Nanobody changes against a dioxygenase

Target, a dioxygenase from Alphaproteobacteria: MAIIKRMDHFTIVTDRPDDTEAFYARLGLTAGPRPAFPAPGLWLYCGDQAVLHIVEVATMPEPRRGAIDHLAFASAGLAGVLASLEADGLDYRLSRVPEPFGNWQIFIKDPNGVDVELNFPADEPAPPGWPPPGASGASGASGV

Starting nanobody (VHH): EVQLVESGGGLVQAGGSLRLSCVASGITLSGSILAWYRQPPGNERDWVATIIGTKTYYADSVKGRFTVSRDNAKNTLYLQMNSLEPEDTATYYCWDHRHAIWGQGTLVTVSS

Backbone model:
């Protein structure tokens, strides 16, 4: 039996707790019970698990990027998520992991500059007009 | 400036061999999923091969004839193409998935 069983949660800091809560609520995470810590914050839930812990800070750390490149969430409903992001005018990048993996990835930034990946199963339908790789360079980051 | 530059393409007779190179600058290839694609004239870009860590994967049409590899010290991805067939004629592109960037392509023409 492995000592590590699964990813439990990440913690991020924010000086914009309302915007942060709203951002992740769009992705299906909801605020829920949190111990009475001295520092203000939120625990954001996927179902009954508090997968993302938010700690409110007065001053954001500098630099805002460290050795952790991004957070990734297992996701479903690729077409619906794309439609929601388009309707809200949010910048995002859609990518597909090369064969034989084929997973879909959406990369977005949260209000704190955290890079967020939504990872969808390979068998989700390709969105309309999914382009084959082009000659022009693409920007953005991803990790697998 | 971040870029990938393919080279090593050219004209070769059927049954011949070529080795393509893809040199990265401004980014490091180690730790990424890297792939080769090809675009035959008048057709869509097709997947050829993927390398992640020490593991390699190939399209059925090239399996046994093509070998993908990389040299992290030279920041370079390679495609060794053996037993070339006229159907292998295409512009070959490298792809770095972590950085989401394509190269500009190198043309391979296989004559009968």
């Amino acid at each position: 039996m492995a000592i590590i069983k699964r990813m439990d949660h990440f913690t991020i800091v924010t000086d914009r707790p309302d915007d942060t809560e709203a951002f992740y609520a769009r992705l299906g995470l909801t605020a829920g019970p949190r111990p009475a810590f001295p520092a203000p914050g939120l625990w954001l839930y996927c179902g009954d698990q508090a997968v993302l812990h938010i700690v409110e800070v007065a001053t954001m750390p500098e630099p805002r990027r460290g050795a952790i490149d991004h957070l990734a969430f297992a996701s479903a409903g690729l077409a619906g998520v794309l439609a929601s992001l388009e309707a809200d005018g949010l910048d995002y990048r859609l990518s597909r992991v090369p064969e034989p993996f084929g997973n879909w990835q959406i990369f977005i930034k949260d209000p704190n500059g955290v890079d967020v990946e939504l990872n969808f199963p390979a068998d989700e339908p390709a969105p309309p007009g999914w382009p084959p790789p082009g000659a022009s360079g693409a920007s953005g980051a991803s990790g697998v | 400036e971040v870029q990938l530059v393919e080279s090593g393409g050219g004209l070769v007779q059927a049954g011949g061999s070529l080795r393509l190179s893809c040199v990265a600058s401004g980014i490091t290839l180690s730790g990424s999923i890297l792939a080769w694609y090809r675009q035959p004239p008048g057709n869509e870009r097709d997947w050829v091969a993927t390398i992640i860590g020490t593991k390699t994967y190939y399209a059925d049409s090239v399996k046994g004839r093509f070998t993908v590899s990389r040299d992290n010290a030279k920041n370079t991805l390679y495609l060794q193409m053996n037993s070339l067939e006229p159907e292998d004629t295409a512009t070959y592109y490298c792809w770095d998935h972590r950085h989401a960037i394509w190269g500009q392509g190198t043309l391979v023409t296989v004559s009968s």

The site centers on the target strand R93 to V97 and the loop P98 to F101. Initially, binder I33 and A35 touch target P98, I52 and Y57 meet target F101, and H97 hydrogen-bonds to target Q105. Numbering is sequential along each chain, not by an antibody scheme.

All structures and binding outcomes here are computed rather than measured. Each design changes the incumbent, the best binder so far.

1. What does T50->S/Y57->K/R98->H do to the interaction with the target? It is predicted to loosen it greatly, and no reliable pose emerges. In the incumbent's CDR2, T50 hydrogen-bonds to the target E99 backbone and Y57 rests on target P100 and F101. Lysine may suit those rings poorly, though the three changes cannot be separated.

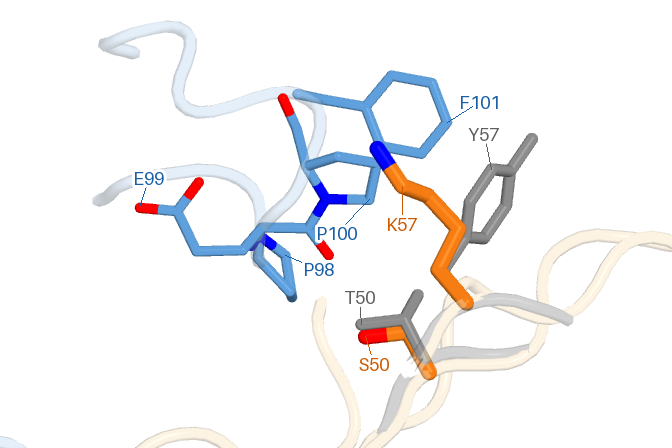
Y57->K and T50->S laid onto the earlier pose near target P98 to F101, with old side chains gray, new ones orange and target residues blue. Dashes in these pictures mark polar contacts in a single prediction; the text follows the consensus of the predictions, so the two can differ.

2. Is Y57->F/A100->V likely to make the binder stickier? No, likely far less sticky, with no dependable placement. Phenylalanine keeps the ring that meets target P100 and F101, and A100 in CDR3 only grazes target R93, so the contacts do not explain the loss.

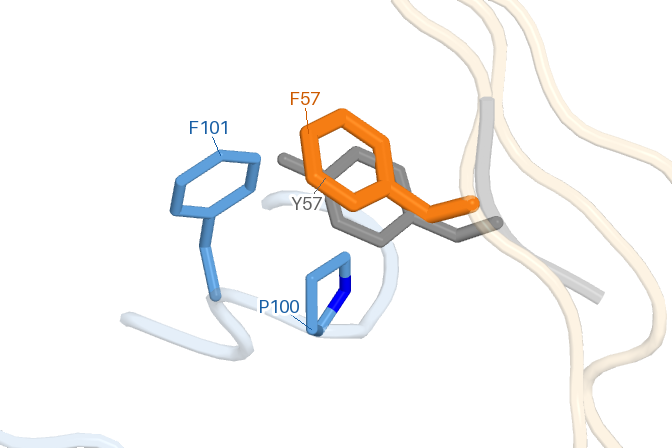
Y57->F beside target P100 and F101.

3. Which binds more tightly, the H97->N/A100->V variant or the incumbent? The variant, by prediction, and it becomes the incumbent. As the pose shifts, binder N97 keeps the hydrogen bond to target Q105 and adds one to target S95. Binder V100 nestles against target R93, S95 and F107, where alanine had little reach. Valine also appears in design 2, so any benefit seems to depend on its companions.

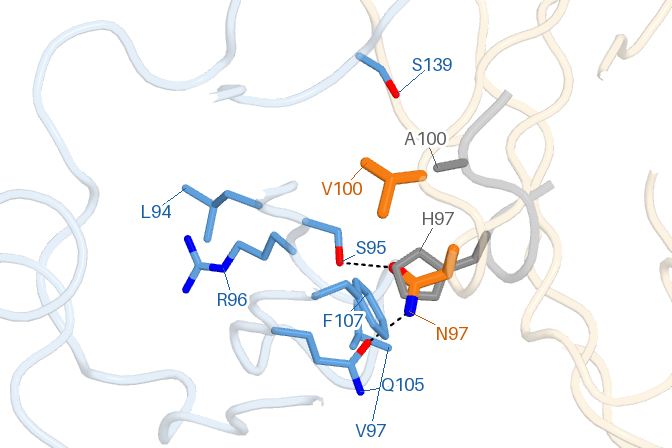
H97->N and A100->V near target S95, V97, Q105 and F107.

4. Following I33->V/R98->T, how does the binder compare with the incumbent? It is expected to bind far worse, and its position is uncertain. The incumbent's R98, in CDR3, forms salt bridges with target D69 and D115, which neutral threonine cannot. In CDR1, valine may also fall short of target V97 and P98, both touched by I33.

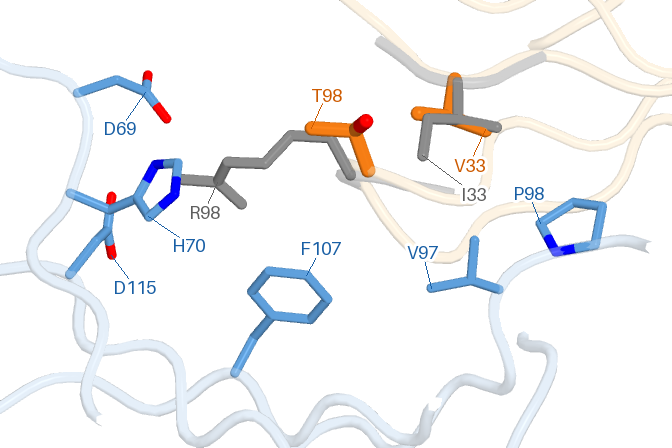
R98->T and I33->V laid onto the earlier pose near target D69, V97, P98 and D115.

5. Is I33->M/Y57->M/R98->K a weaker or stronger partner? Much weaker, the prediction suggests, with no convincing pose. Lysine keeps the charge but lacks arginine's broad, flat tip for engaging the target aspartates. Flexible methionines may also fit target P98 and P100 less snugly than isoleucine and tyrosine.

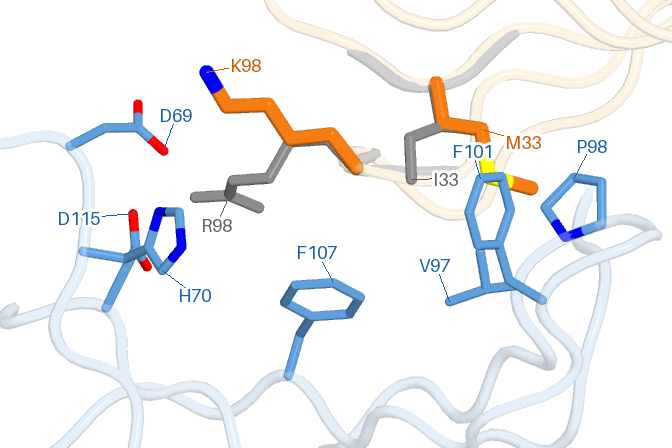
R98->K and I33->M laid onto the earlier pose near target D69, P98 and D115.

6. What does Y57->T/R98->G do to the interaction? It loosens it sharply in the model. In a shifted pose, binder T57 still touches target P100 but no longer F101. Binder G98 makes no lasting contact, giving up the salt bridges and target F107. Both losses plausibly contribute.

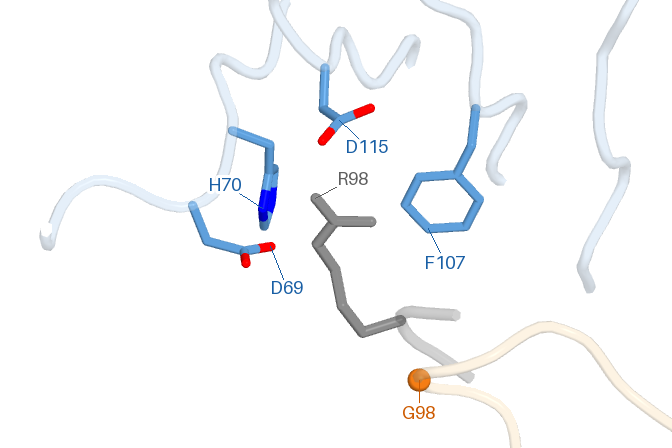
R98->G near target D69, H70, F107 and D115.

7. Is R98->G/V100->I likely to make the binder stickier? No, likely much less sticky, and no trustworthy pose is found. Binder Y57 is intact this time, which points toward the missing arginine, although the larger isoleucine could also crowd target R93, S95 and F107.

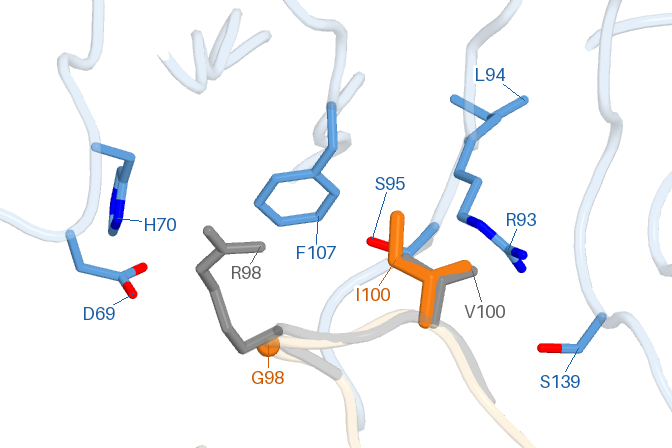
V100->I and R98->G laid onto the earlier pose near target D69, R93, S95 and F107.

8. Of T54->D/W95->Y and the incumbent, which binds more tightly? The variant is predicted to, and it takes over. In CDR3, binder Y95 keeps tryptophan's contact with target P98 and now hydrogen-bonds to target S95, a likely source of the gain. Binder position 54 makes no steady contact before or after. The pose shifts, letting binder R45 hydrogen-bond to the target P132 backbone while R98 leaves target F107 and the like-charged R65.

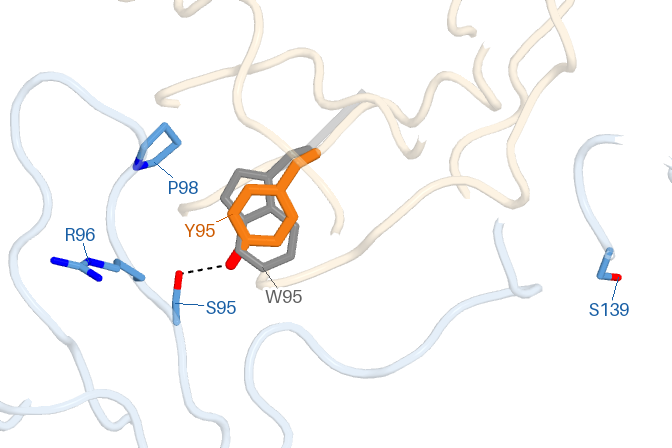
W95->Y near target S95, R96 and P98.

9. After N97->Y/R98->H, how does binding compare with the incumbent's? It is computed to be far worse. The binder adopts a different pose, with Y97 against target G80, V81 and S84. Asparagine's hydrogen bonds to target S95 and Q105 are gone, as is arginine's salt bridge to target D69. Tyrosine may be too bulky for the original spot.

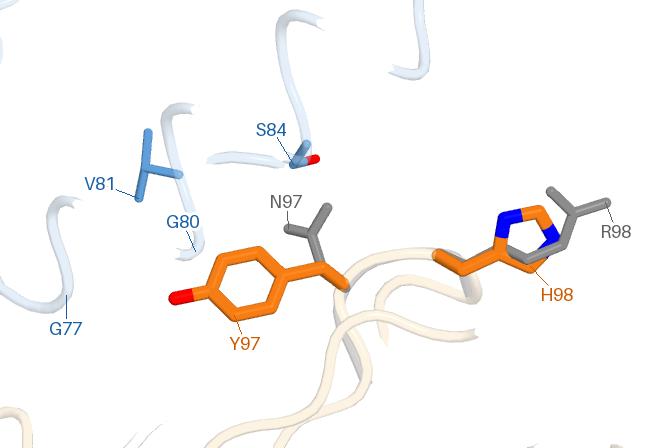
N97->Y and R98->H near target G80, V81 and S84, with the old binder laid onto the new pose.

10. Does I52->L/Y95->T/N97->Q make a weaker or stronger partner? A far weaker one is predicted, without a credible pose. Threonine probably cannot match tyrosine's reach to target S95 and P98, and glutamine's extra carbon may misplace the amide that bonds to target S95 and Q105. Leucine also reshapes the contact with target F101.

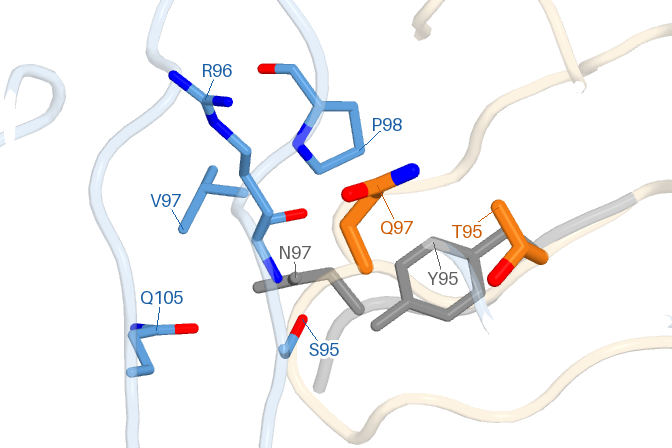
N97->Q and Y95->T laid onto the earlier pose near target S95, P98 and Q105.

11. What does Y57->P/Y95->F/N97->F do to the interaction? It is expected to loosen it severely, leaving the placement unresolved. Neither phenylalanine side chain can supply the incumbent's hydrogen bonds to target S95 or Q105. Proline removes the aromatic ring facing target F101 and may distort CDR2.

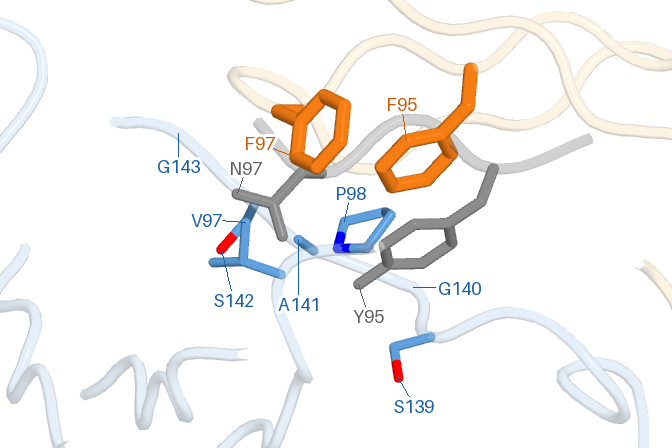
N97->F and Y95->F with target V97, P98 and S139 to G143.

12. Is Y57->E/Y95->F/R98->E likely to make the binder stickier? No, likely less sticky. Binder E57 keeps target P100 but loses F101, and binder F95 keeps target P98 but loses the hydrogen bond to S95. Binder E98 finds no stable partner, as might be expected of an acid replacing the arginine paired with target D69.

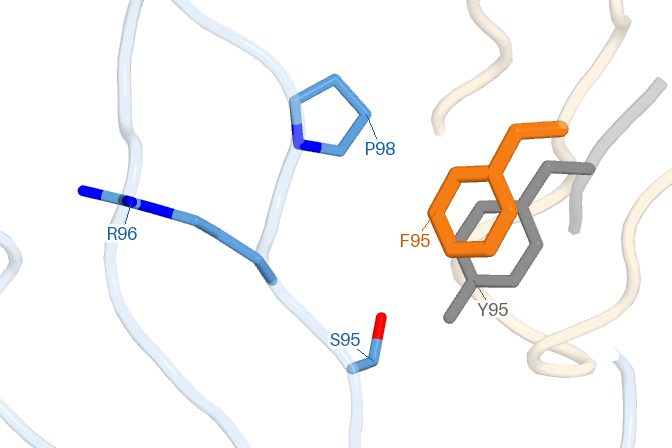
Y95->F near target S95, R96 and P98.

13. Which binds more tightly, I33->G/Y57->R or the incumbent? The incumbent, by a wide predicted margin, and the variant cannot be placed reliably. Glycine removes the side chain touching target P98, while arginine puts a flexible, charged group by target P100 and F101. Either could undermine the grip on this nonpolar patch.

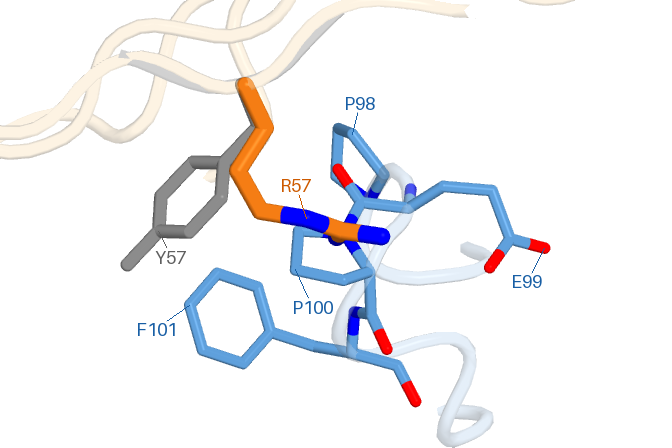
Y57->R laid onto the earlier pose near target P98 to F101.

14. Following A35->L/Y95->A, how does the binder compare with the incumbent? It is modelled as binding far worse, with no clear pose. Both binder positions touch target P98. Leucine may crowd that proline, while alanine gives up tyrosine's ring and its hydrogen bond to target S95.

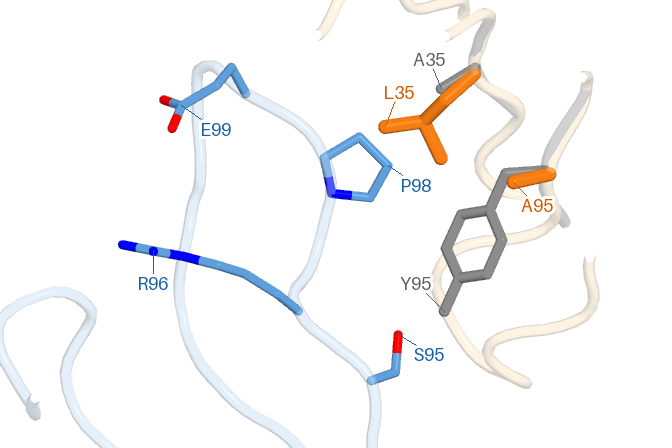
Y95->A and A35->L laid onto the earlier pose near target S95, P98 and E99.

15. Is Y57->F/N97->Y a weaker or stronger partner? Far weaker, it appears from the prediction, which settles on no pose. Tyrosine again displaces the compact amide that bonds to target S95 and Q105. With binder R98 retained, this supports a size limit at binder position 97, though Y57->F could contribute.

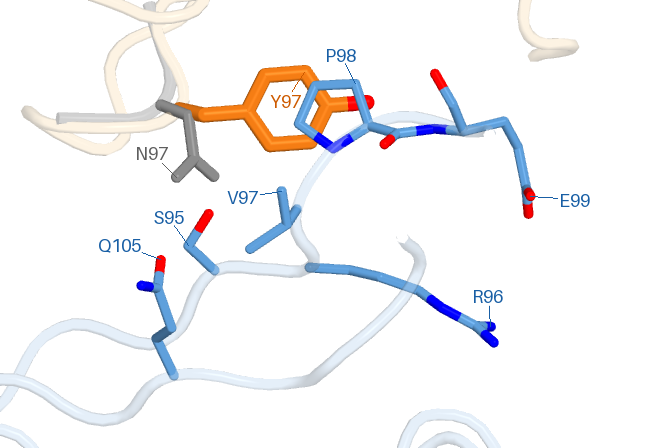
N97->Y laid onto the earlier pose near target S95, V97, P98 and Q105.

16. What does S30->I/I52->Q/Y57->F do to the interaction? It is predicted to tighten it greatly, giving a new incumbent. Binder Q52 and F57 keep their predecessors' contacts with target F101, F57 also holds target P100, and I30, like serine, has no steady contact. The pose shifts, bringing binder I33 against target V97 and F101, while T50 leaves target P98. Better seating may explain the gain, but no single change can be credited, and F57 also occurs in losing designs 2 and 15.

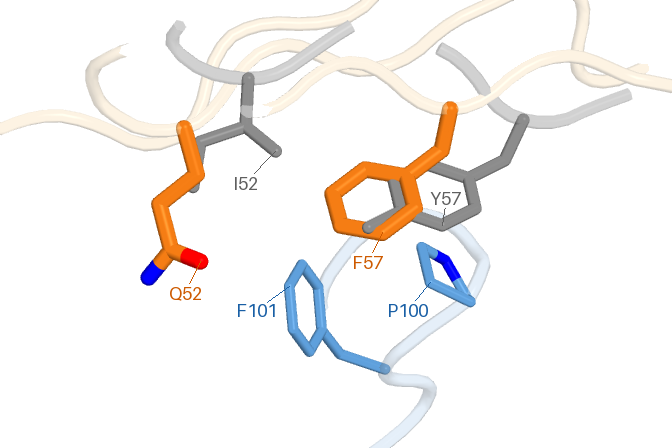
Y57->F and I52->Q beside target P100 and F101.

Design 16 is the best overall, with a confidently modelled interface and far better predicted binding than the start. It carries S30->I/I52->Q/T54->D/Y57->F/W95->Y/H97->N/A100->V.

Final sequence: EVQLVESGGGLVQAGGSLRLSCVASGITLIGSILAWYRQPPGNERDWVATIQGDKTFYADSVKGRFTVSRDNAKNTLYLQMNSLEPEDTATYYCYDNRHVIWGQGTLVTVSS

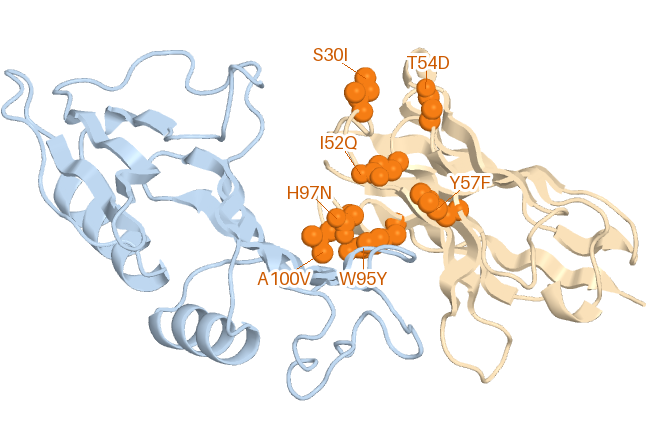
The final complex, with the target pale blue, the binder pale orange and side chains that differ from the start as orange spheres.

The predictions favor a close, mostly nonpolar fit around target V97, P98, P100 and F101, supplied by binder I33, a small A35 and an aromatic ring at 57, with Q52 alongside. Binder W47 and T50 hold target E99. In CDR3, they favor Y95 and a compact N97 for hydrogen bonds to target S95 and Q105, R98 for target D69 and D115, and V100 against target R93, S95 and F107.

They disfavor replacing binder R98, even with lysine, enlarging N97, removing the hydroxyl or ring of Y95, and putting a nonaromatic residue at 57. Because every design combines changes, these preferences remain inferences.